Q: The target is a DUF4263 domain-containing protein from Gammaproteobacteria: MAIDDFKHILMFQSHETENVFHELIEKHPILLDVYGHCESKPKLRYPQGELSPIGKSYLEPDFIVSYSDQSYKLVELERASKNVVTRQGQPRAEVGQAIFQTAEWVHYIREHYGLIRSRYPGIHTKYKTSVIMSRSTQASFRGVTDMNRYKELVIQQFSIDEILTYDDLFDRACTAYTILTGLSPHRI

The starting minibinder is: MTKEEREAAALAEVDRQFDEGRAAFAERHSKKGLSDDDARRASRNLIRSQQLLRSEIISAFADGNDHAVDIILKIAKQAKEFVSS

Modelled complex:
Amino acid sequence: MAIDDFKHILMFQSHETENVFHELIEKHPILLDVYGHCESKPKLRYPQGELSPIGKSYLEPDFIVSYSDQSYKLVELERASKNVVTRQGQPRAEVGQAIFQTAEWVHYIREHYGLIRSRYPGIHTKYKTSVIMSRSTQASFRGVTDMNRYKELVIQQFSIDEILTYDDLFDRACTAYTILTGLSPHRI
Amino acid sequence: MTKEEREAAALAEVDRQFDEGRAAFAERHSKKGLSDDDARRASRNLIRSQQLLRSEIISAFADGNDHAVDIILKIAKQAKEFVSS
Repeated sequence: MAIDDFKHILMFQSHETENVFHELIEKHPILLDVYGHCESKPKLRYPQGELSPIGKSYLEPDFIVSYSDQSYKLVELERASKNVVTRQGQPRAEVGQAIFQTAEWVHYIREHYGLIRSRYPGIHTKYKTSVIMSRSTQASFRGVTDMNRYKELVIQQFSIDEILTYDDLFDRACTAYTILTGLSPHRI
Repeated sequence: MTKEEREAAALAEVDRQFDEGRAAFAERHSKKGLSDDDARRASRNLIRSQQLLRSEIISAFADGNDHAVDIILKIAKQAKEFVSS
């Protein structure tokens, strides 16, 4: 069962690269969002002869989730093992790096919507950016008293729409199972 | 294909995905001893989910919204794969 596989990865493989979670979501895209179609590693190519500001010929979000109302969510996965918070209460550099990748996608969409409009109609006006990283632990959050309020500060400060831990995503996956079946995952 | 034929094909595809998902779900959970109450609840929720997606297909065709049809069919497939796992 996909929920059991997710739990196993959280318990025994969180030290791995984010690829273990990426592969699980490719196998079961609904784990990421029950209400949308999840496309893995779509390429957003720059025009011939143009590179991104840091020299890339294309961008590659880990996922783009497409919704029936022509809205979208662009998702970056990072390592589960990375801490979120420094000793001083600031986001660690890895948070900034992930957010920068989402900013590259937003910049691309604003400049090059014409190249992707047939694939993603409306993406230039209705999108959200999401980063999934880390675990919901004391070590990852260095004793922050309210992880959700801390995530709200990060969202506000960096103009990202969503930051989740893999524990948050697991909770969403359990909710998706209940939406479809009316059952709690622990009853199977 | 006419609009009516395309709509019927889309509805049939949603139905096929949920028929397959229900069959795979029932087979797996009969081996794990799913209670009669849990089996009935799962059946009702899968039927409800199927009917919601069918209703969205009908609305998408009424609106000429090819994007919505495409996404709804993909959601149905993802749901089938999830409950089948």

How does it sit?

A: Every structure and outcome here is computed, not measured. The binder's first two helices meet target residues around Leu180 to Ile188. Its third runs past target Ser68 and His37 and sets Phe82 into a hydrophobic pocket. Residues below are the binder's unless marked as the target's.

Q: Phe25 rests on target Thr181, and Leu46 makes a backbone hydrogen bond with target Leu180. What about alanine in place of Phe25 and glutamine in place of Leu46?

A: Predicted affinity falls sharply. Ala25 has no lasting contact and Gln46 only grazes target Leu180. Lost hydrophobic bulk at either position could be responsible.

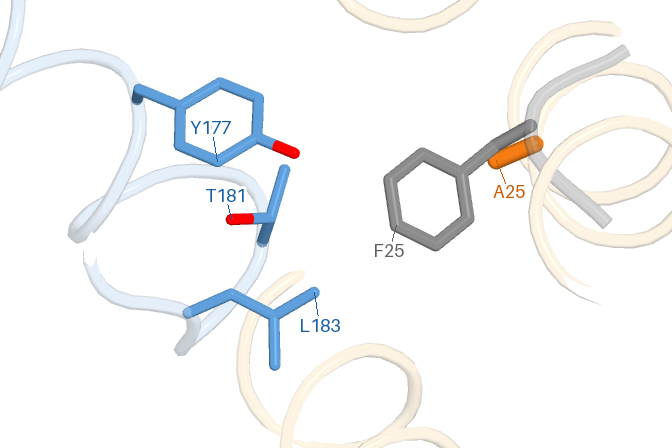
Alanine in place of Phe25 near target Tyr177, Thr181 and Leu183, with old side chains gray, new ones orange and the target blue. In every panel, a dashed line is a polar contact in that particular model; the text goes by what most predictions agree on, which may be fewer bonds.

Q: Val83 touches target Leu180, and Ser85 hydrogen-bonds to target Ala2's backbone. What happens with isoleucine in place of Val83 and valine in place of Ser85?

A: Computed binding goes down. Ile83 keeps its contact, but Val85 loses the bond, perhaps for lack of a hydroxyl.

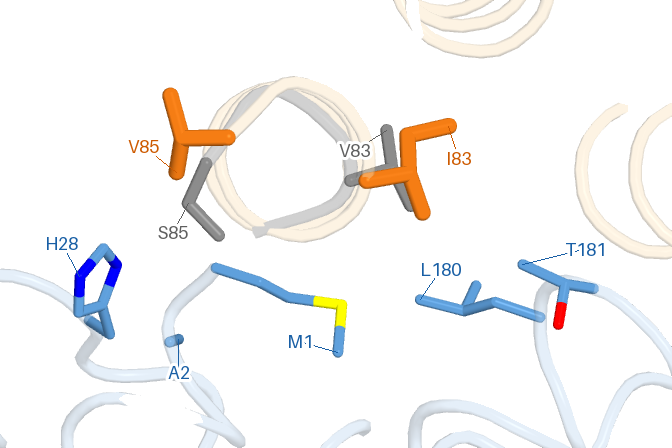
Isoleucine in place of Val83 and valine in place of Ser85, near target Ala2 and Leu180.

Q: Ala42 lies against target Leu183, its backbone bonded to target Thr181. And glutamine in place of Ala42?

A: The modelled interaction gets much weaker. Gln42 touches both residues but loses the bond, suggesting that a longer side chain holds the backbones apart.

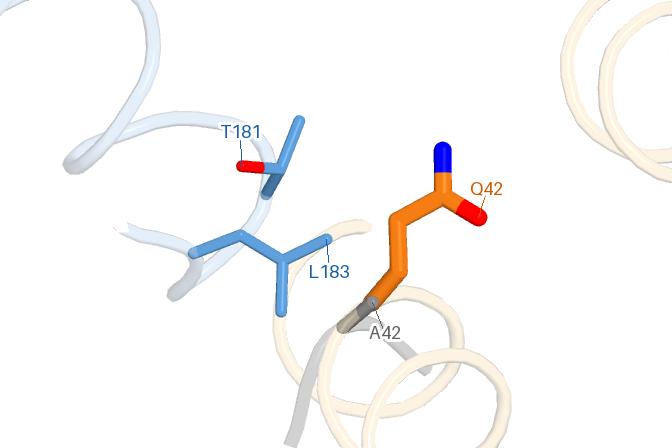
Glutamine in place of Ala42, near target Thr181 and Leu183.

Q: Ser49 just brushes target Ile179 and Leu180. What does asparagine in place of Ser49 do?

A: Predicted affinity rises, making this the current lead. Asn49 packs against target Leu180, and both it and Arg48 hydrogen-bond to target Ile179's backbone. The amide's extra reach probably helps.

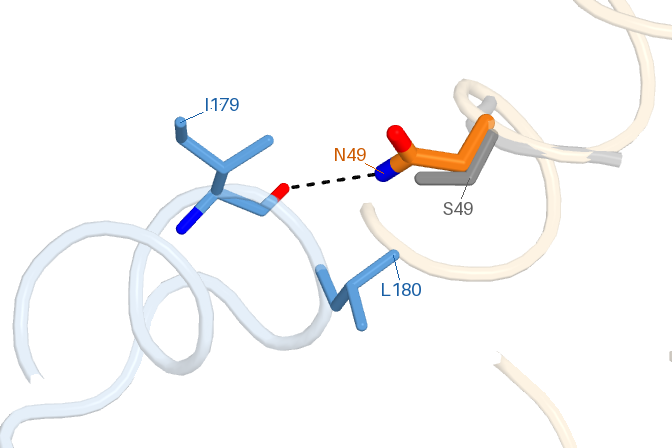
Asparagine in place of Ser49, near target Ile179 and Leu180.

Q: In the current lead, Ser85 only skims target Met1, Ala2 and His28. What about phenylalanine in place of Ser85?

A: Computed binding drops. The ring rests on target His28, but Arg48 loses its bond. The contacts offer no clear cause.

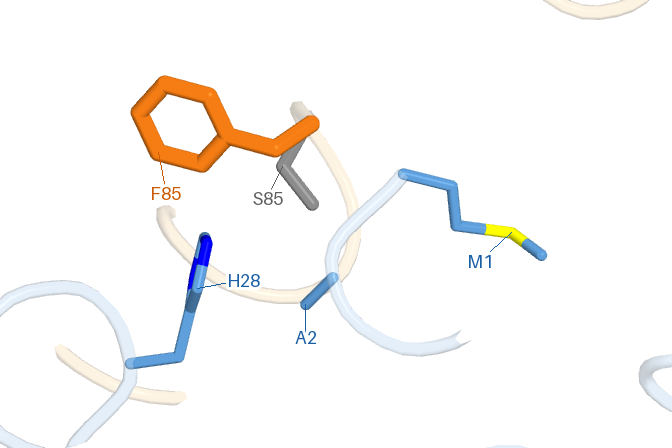
Phenylalanine in place of Ser85, near target Met1, Ala2 and His28.

Q: Arg48 and Asn49 both bond to target Ile179. How do lysine in place of Arg48 and glycine in place of Asn49 fare?

A: Predicted affinity is about level, so the current lead stays. Neither holds a contact, but Asn45 now bonds to that backbone, possibly compensating.

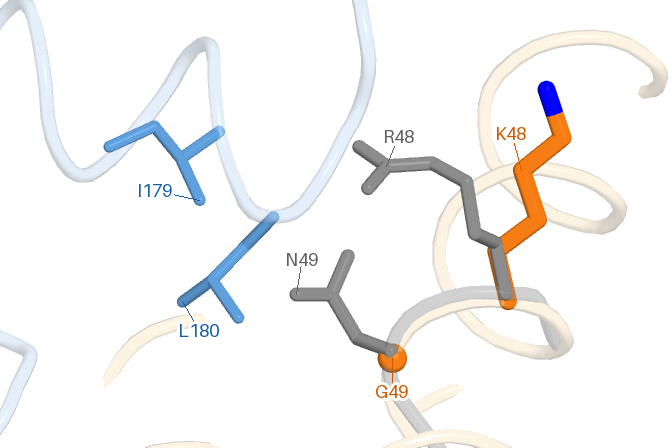
Lysine in place of Arg48 and glycine in place of Asn49, near target Ile179 and Leu180.

Q: Phe82 sits among target Ala2, Ile3, Ile30, Leu31, Ala176, Tyr177 and Leu180. And tryptophan in place of Phe82?

A: The modelled interaction weakens. Trp82 trades the two target alanines for target His28, and Leu46 loses its backbone bond. The larger ring seems to fit less well.

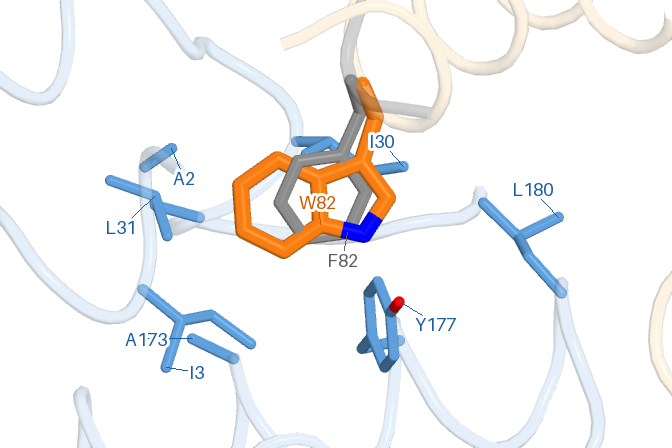
Tryptophan in place of Phe82, near target Ile3, Ile30, Tyr177 and Leu180.

Q: Ala42 touches target Leu183, Asn49 bonds to target Ile179, and Gln78 bonds to target Gly36, His37 and Cys38. What about phenylalanine in place of Ala42, with tyrosine in place of both Asn49 and Gln78?

A: Computed binding goes down steeply. Phe42 adds contact with target Thr181 and Tyr49 bonds to target Val34 instead, while Tyr78 keeps only the bond to target His37. Losing the amide's backbone bonds may matter, as may crowding.

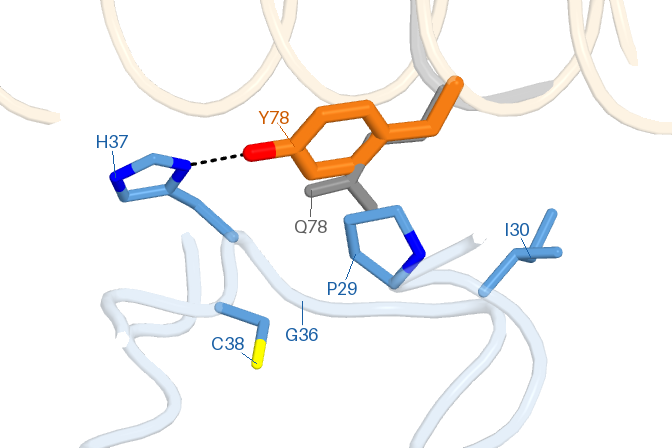
Tyrosine in place of Gln78, near target Gly36, His37 and Cys38.

Q: Glu56 grazes target Ser68, Ala68 rests on it, and Phe82 fills the pocket. The next candidate has aspartate in place of Glu56, glutamine in place of Ala68 and methionine in place of Phe82.

A: Predicted affinity falls a long way. Asp56 and Gln68 bond to target Ser68, but His67 loses several contacts and Met82 no longer reaches target Ala2, Ile3 or Leu31. An underfilled pocket is one plausible cause.

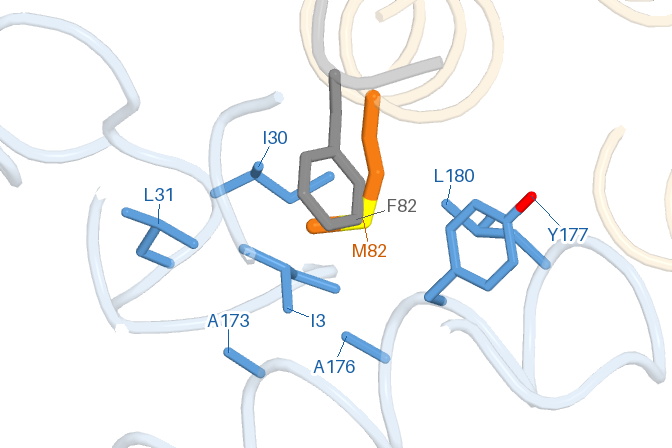
Methionine in place of Phe82, near target Ile3, Ile30, Leu31 and Leu180.

Q: Besides Glu56 near target Ser68, Ala79 touches target Leu180 and Glu81 bonds to target His28. What of alanine in place of Glu56, tyrosine in place of Ala79 and phenylalanine in place of Glu81?

A: The modelled interaction is far weaker. No reliable arrangement emerges, so contacts cannot explain it, though tyrosine might be too large at 79.

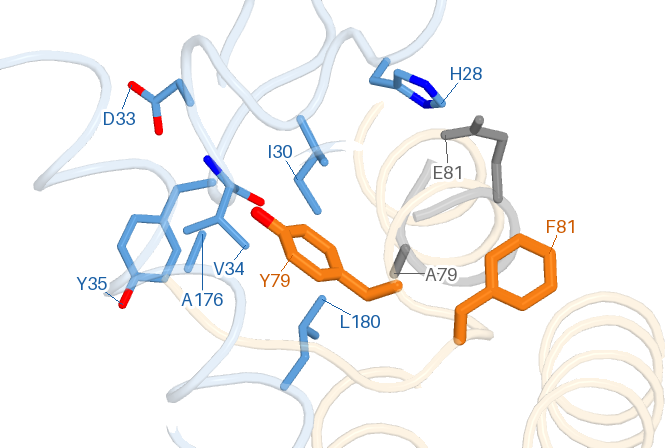
Tyrosine in place of Ala79 and phenylalanine in place of Glu81, overlaid on the earlier pose near target His28 and Leu180.

Q: His67 bonds to target Tyr67's backbone, Lys74 lies on target His37, and Glu81 bonds to target His28. What about tyrosine in place of His67, serine in place of Lys74 and leucine in place of Glu81?

A: Computed binding hardly moves, and the current lead is kept. Tyr67 gains a bond to target Tyr72 and Ser74 one to target His37, while bonds from positions 78 and 81 disappear. These may cancel out.

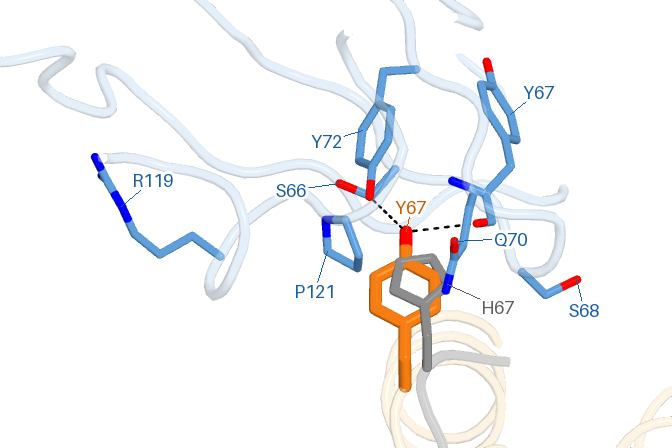
Tyrosine in place of His67, near target Tyr67, Tyr72 and Pro121.

Q: Ile71 covers target His37, Ser66, Tyr67 and Ser68. What about proline in place of Ile71, plus arginine in place of Glu81, target His28's partner?

A: Predicted affinity plunges. Arg81 bonds to target Lys27's backbone, but Pro71 touches only target His37 and His67 loses its backbone bond. Proline may distort the third helix.

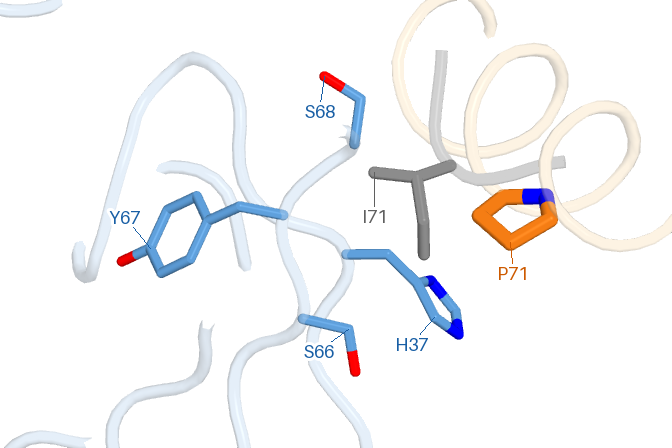
Proline in place of Ile71, near target His37, Ser66, Tyr67 and Ser68.

Q: Lys32 has no stable contact, Ala68 touches target Ser68, and Ile75 lies on target Tyr35 and Gly36. How about arginine in place of Lys32, glycine in place of Ala68 and arginine in place of Ile75?

A: The modelled interaction gets stronger, and this becomes the current lead. Arg75 keeps the packing and adds a bond to target Tyr35's backbone, while Arg32 stays free. Gly68 may make room, since Asn65 and Ile72 now reach target Ser68. No single mutation can be credited.

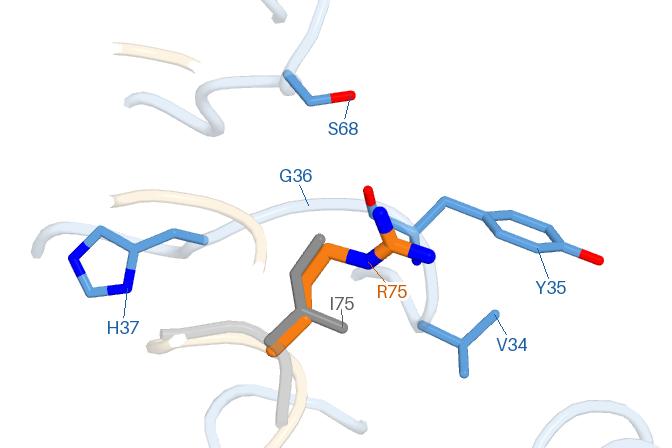
Arginine in place of Ile75, near target Tyr35 and Gly36.

Q: Ile71 still covers its patch, and Ser85 bonds to target Ala2. What about valine in place of Ile71 and tryptophan in place of Ser85?

A: Computed binding declines. The shorter Val71 misses target His37, and Trp85 swaps the bond for contact with target Met1. Either loss could contribute.

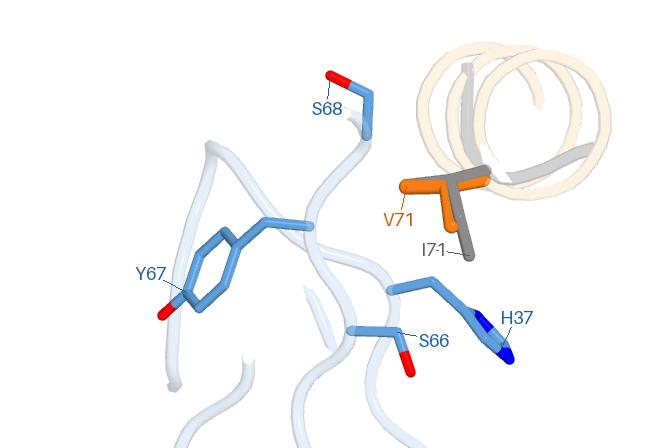
Valine in place of Ile71, near target His37, Ser66, Tyr67 and Ser68.

Q: Leu46 bonds to and packs against target Leu180, which also lines Phe82's pocket. And isoleucine in place of Leu46 with serine in place of Phe82?

A: Predicted affinity falls heavily. Ile46 barely reaches target Leu180, and Ser82 touches only target Ile30, probably leaving the pocket largely empty.

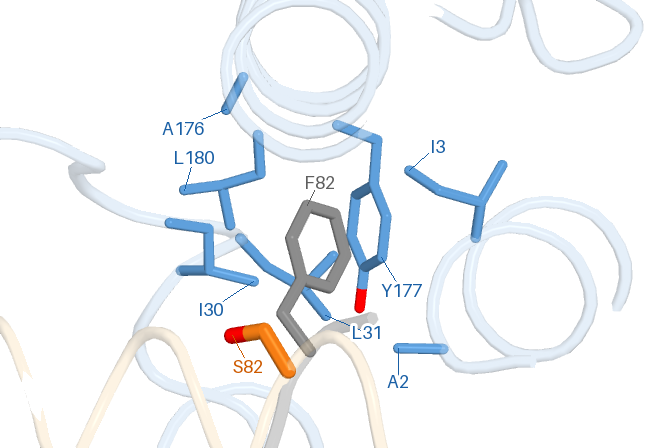
Serine in place of Phe82, near target Ile3, Ile30, Tyr177 and Leu180.

Q: Phe25 rests on target Thr181 and Leu183, and Ala79 on target Leu180. What about histidine in place of Phe25 and isoleucine in place of Ala79?

A: Computed binding goes up, giving a new current lead. His25 stays on target Thr181 and hydrogen-bonds to target Tyr177, while Ile79 packs on target Leu180. The polar ring, fuller packing or both may help.

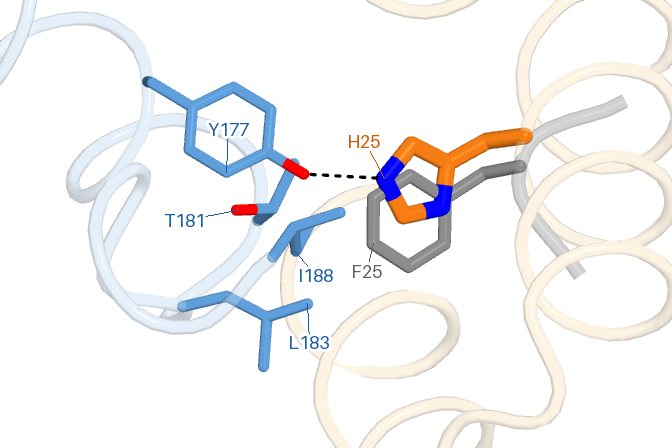
Histidine in place of Phe25, near target Tyr177 and Thr181.

Q: Which design is best overall?

A: That last candidate, predicted to bind far more strongly than the start, with a confidently modelled interface. It carries His25, Arg32, Asn49, Gly68, Arg75 and Ile79: MTKEEREAAALAEVDRQFDEGRAAHAERHSKRGLSDDDARRASRNLIRNQQLLRSEIISAFADGNDHGVDIILKRAKQIKEFVSS

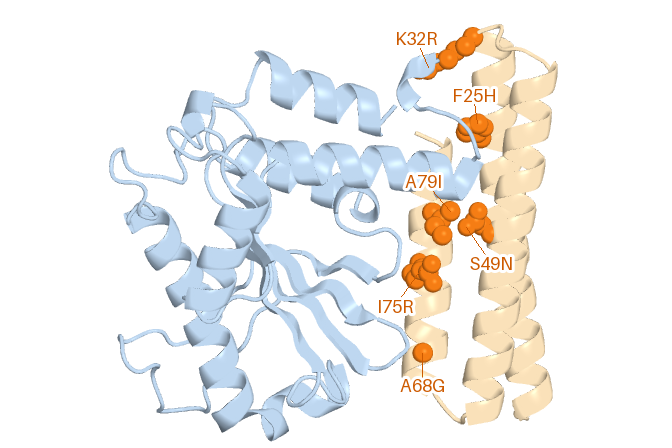
The final complex, target pale blue and binder pale orange, with changed side chains as orange spheres.

Q: What does this target want from a binder?

A: The predictions favor phenylalanine at 82 in the hydrophobic pocket, Leu46 and Ile79 around target Leu180, and isoleucine at 71 beside target His37. Around these, they favor polar side chains that reach the target's backbone, such as Asn49, Arg75 and Gln78, plus a hydrogen-bonding ring at 25. Small residues suit 42, 68 and 85. They disfavor resizing Phe82, enlarging Ala42, hydrophobic replacements for Ser85 and proline at 71, though many of these preferences rest on combined mutations.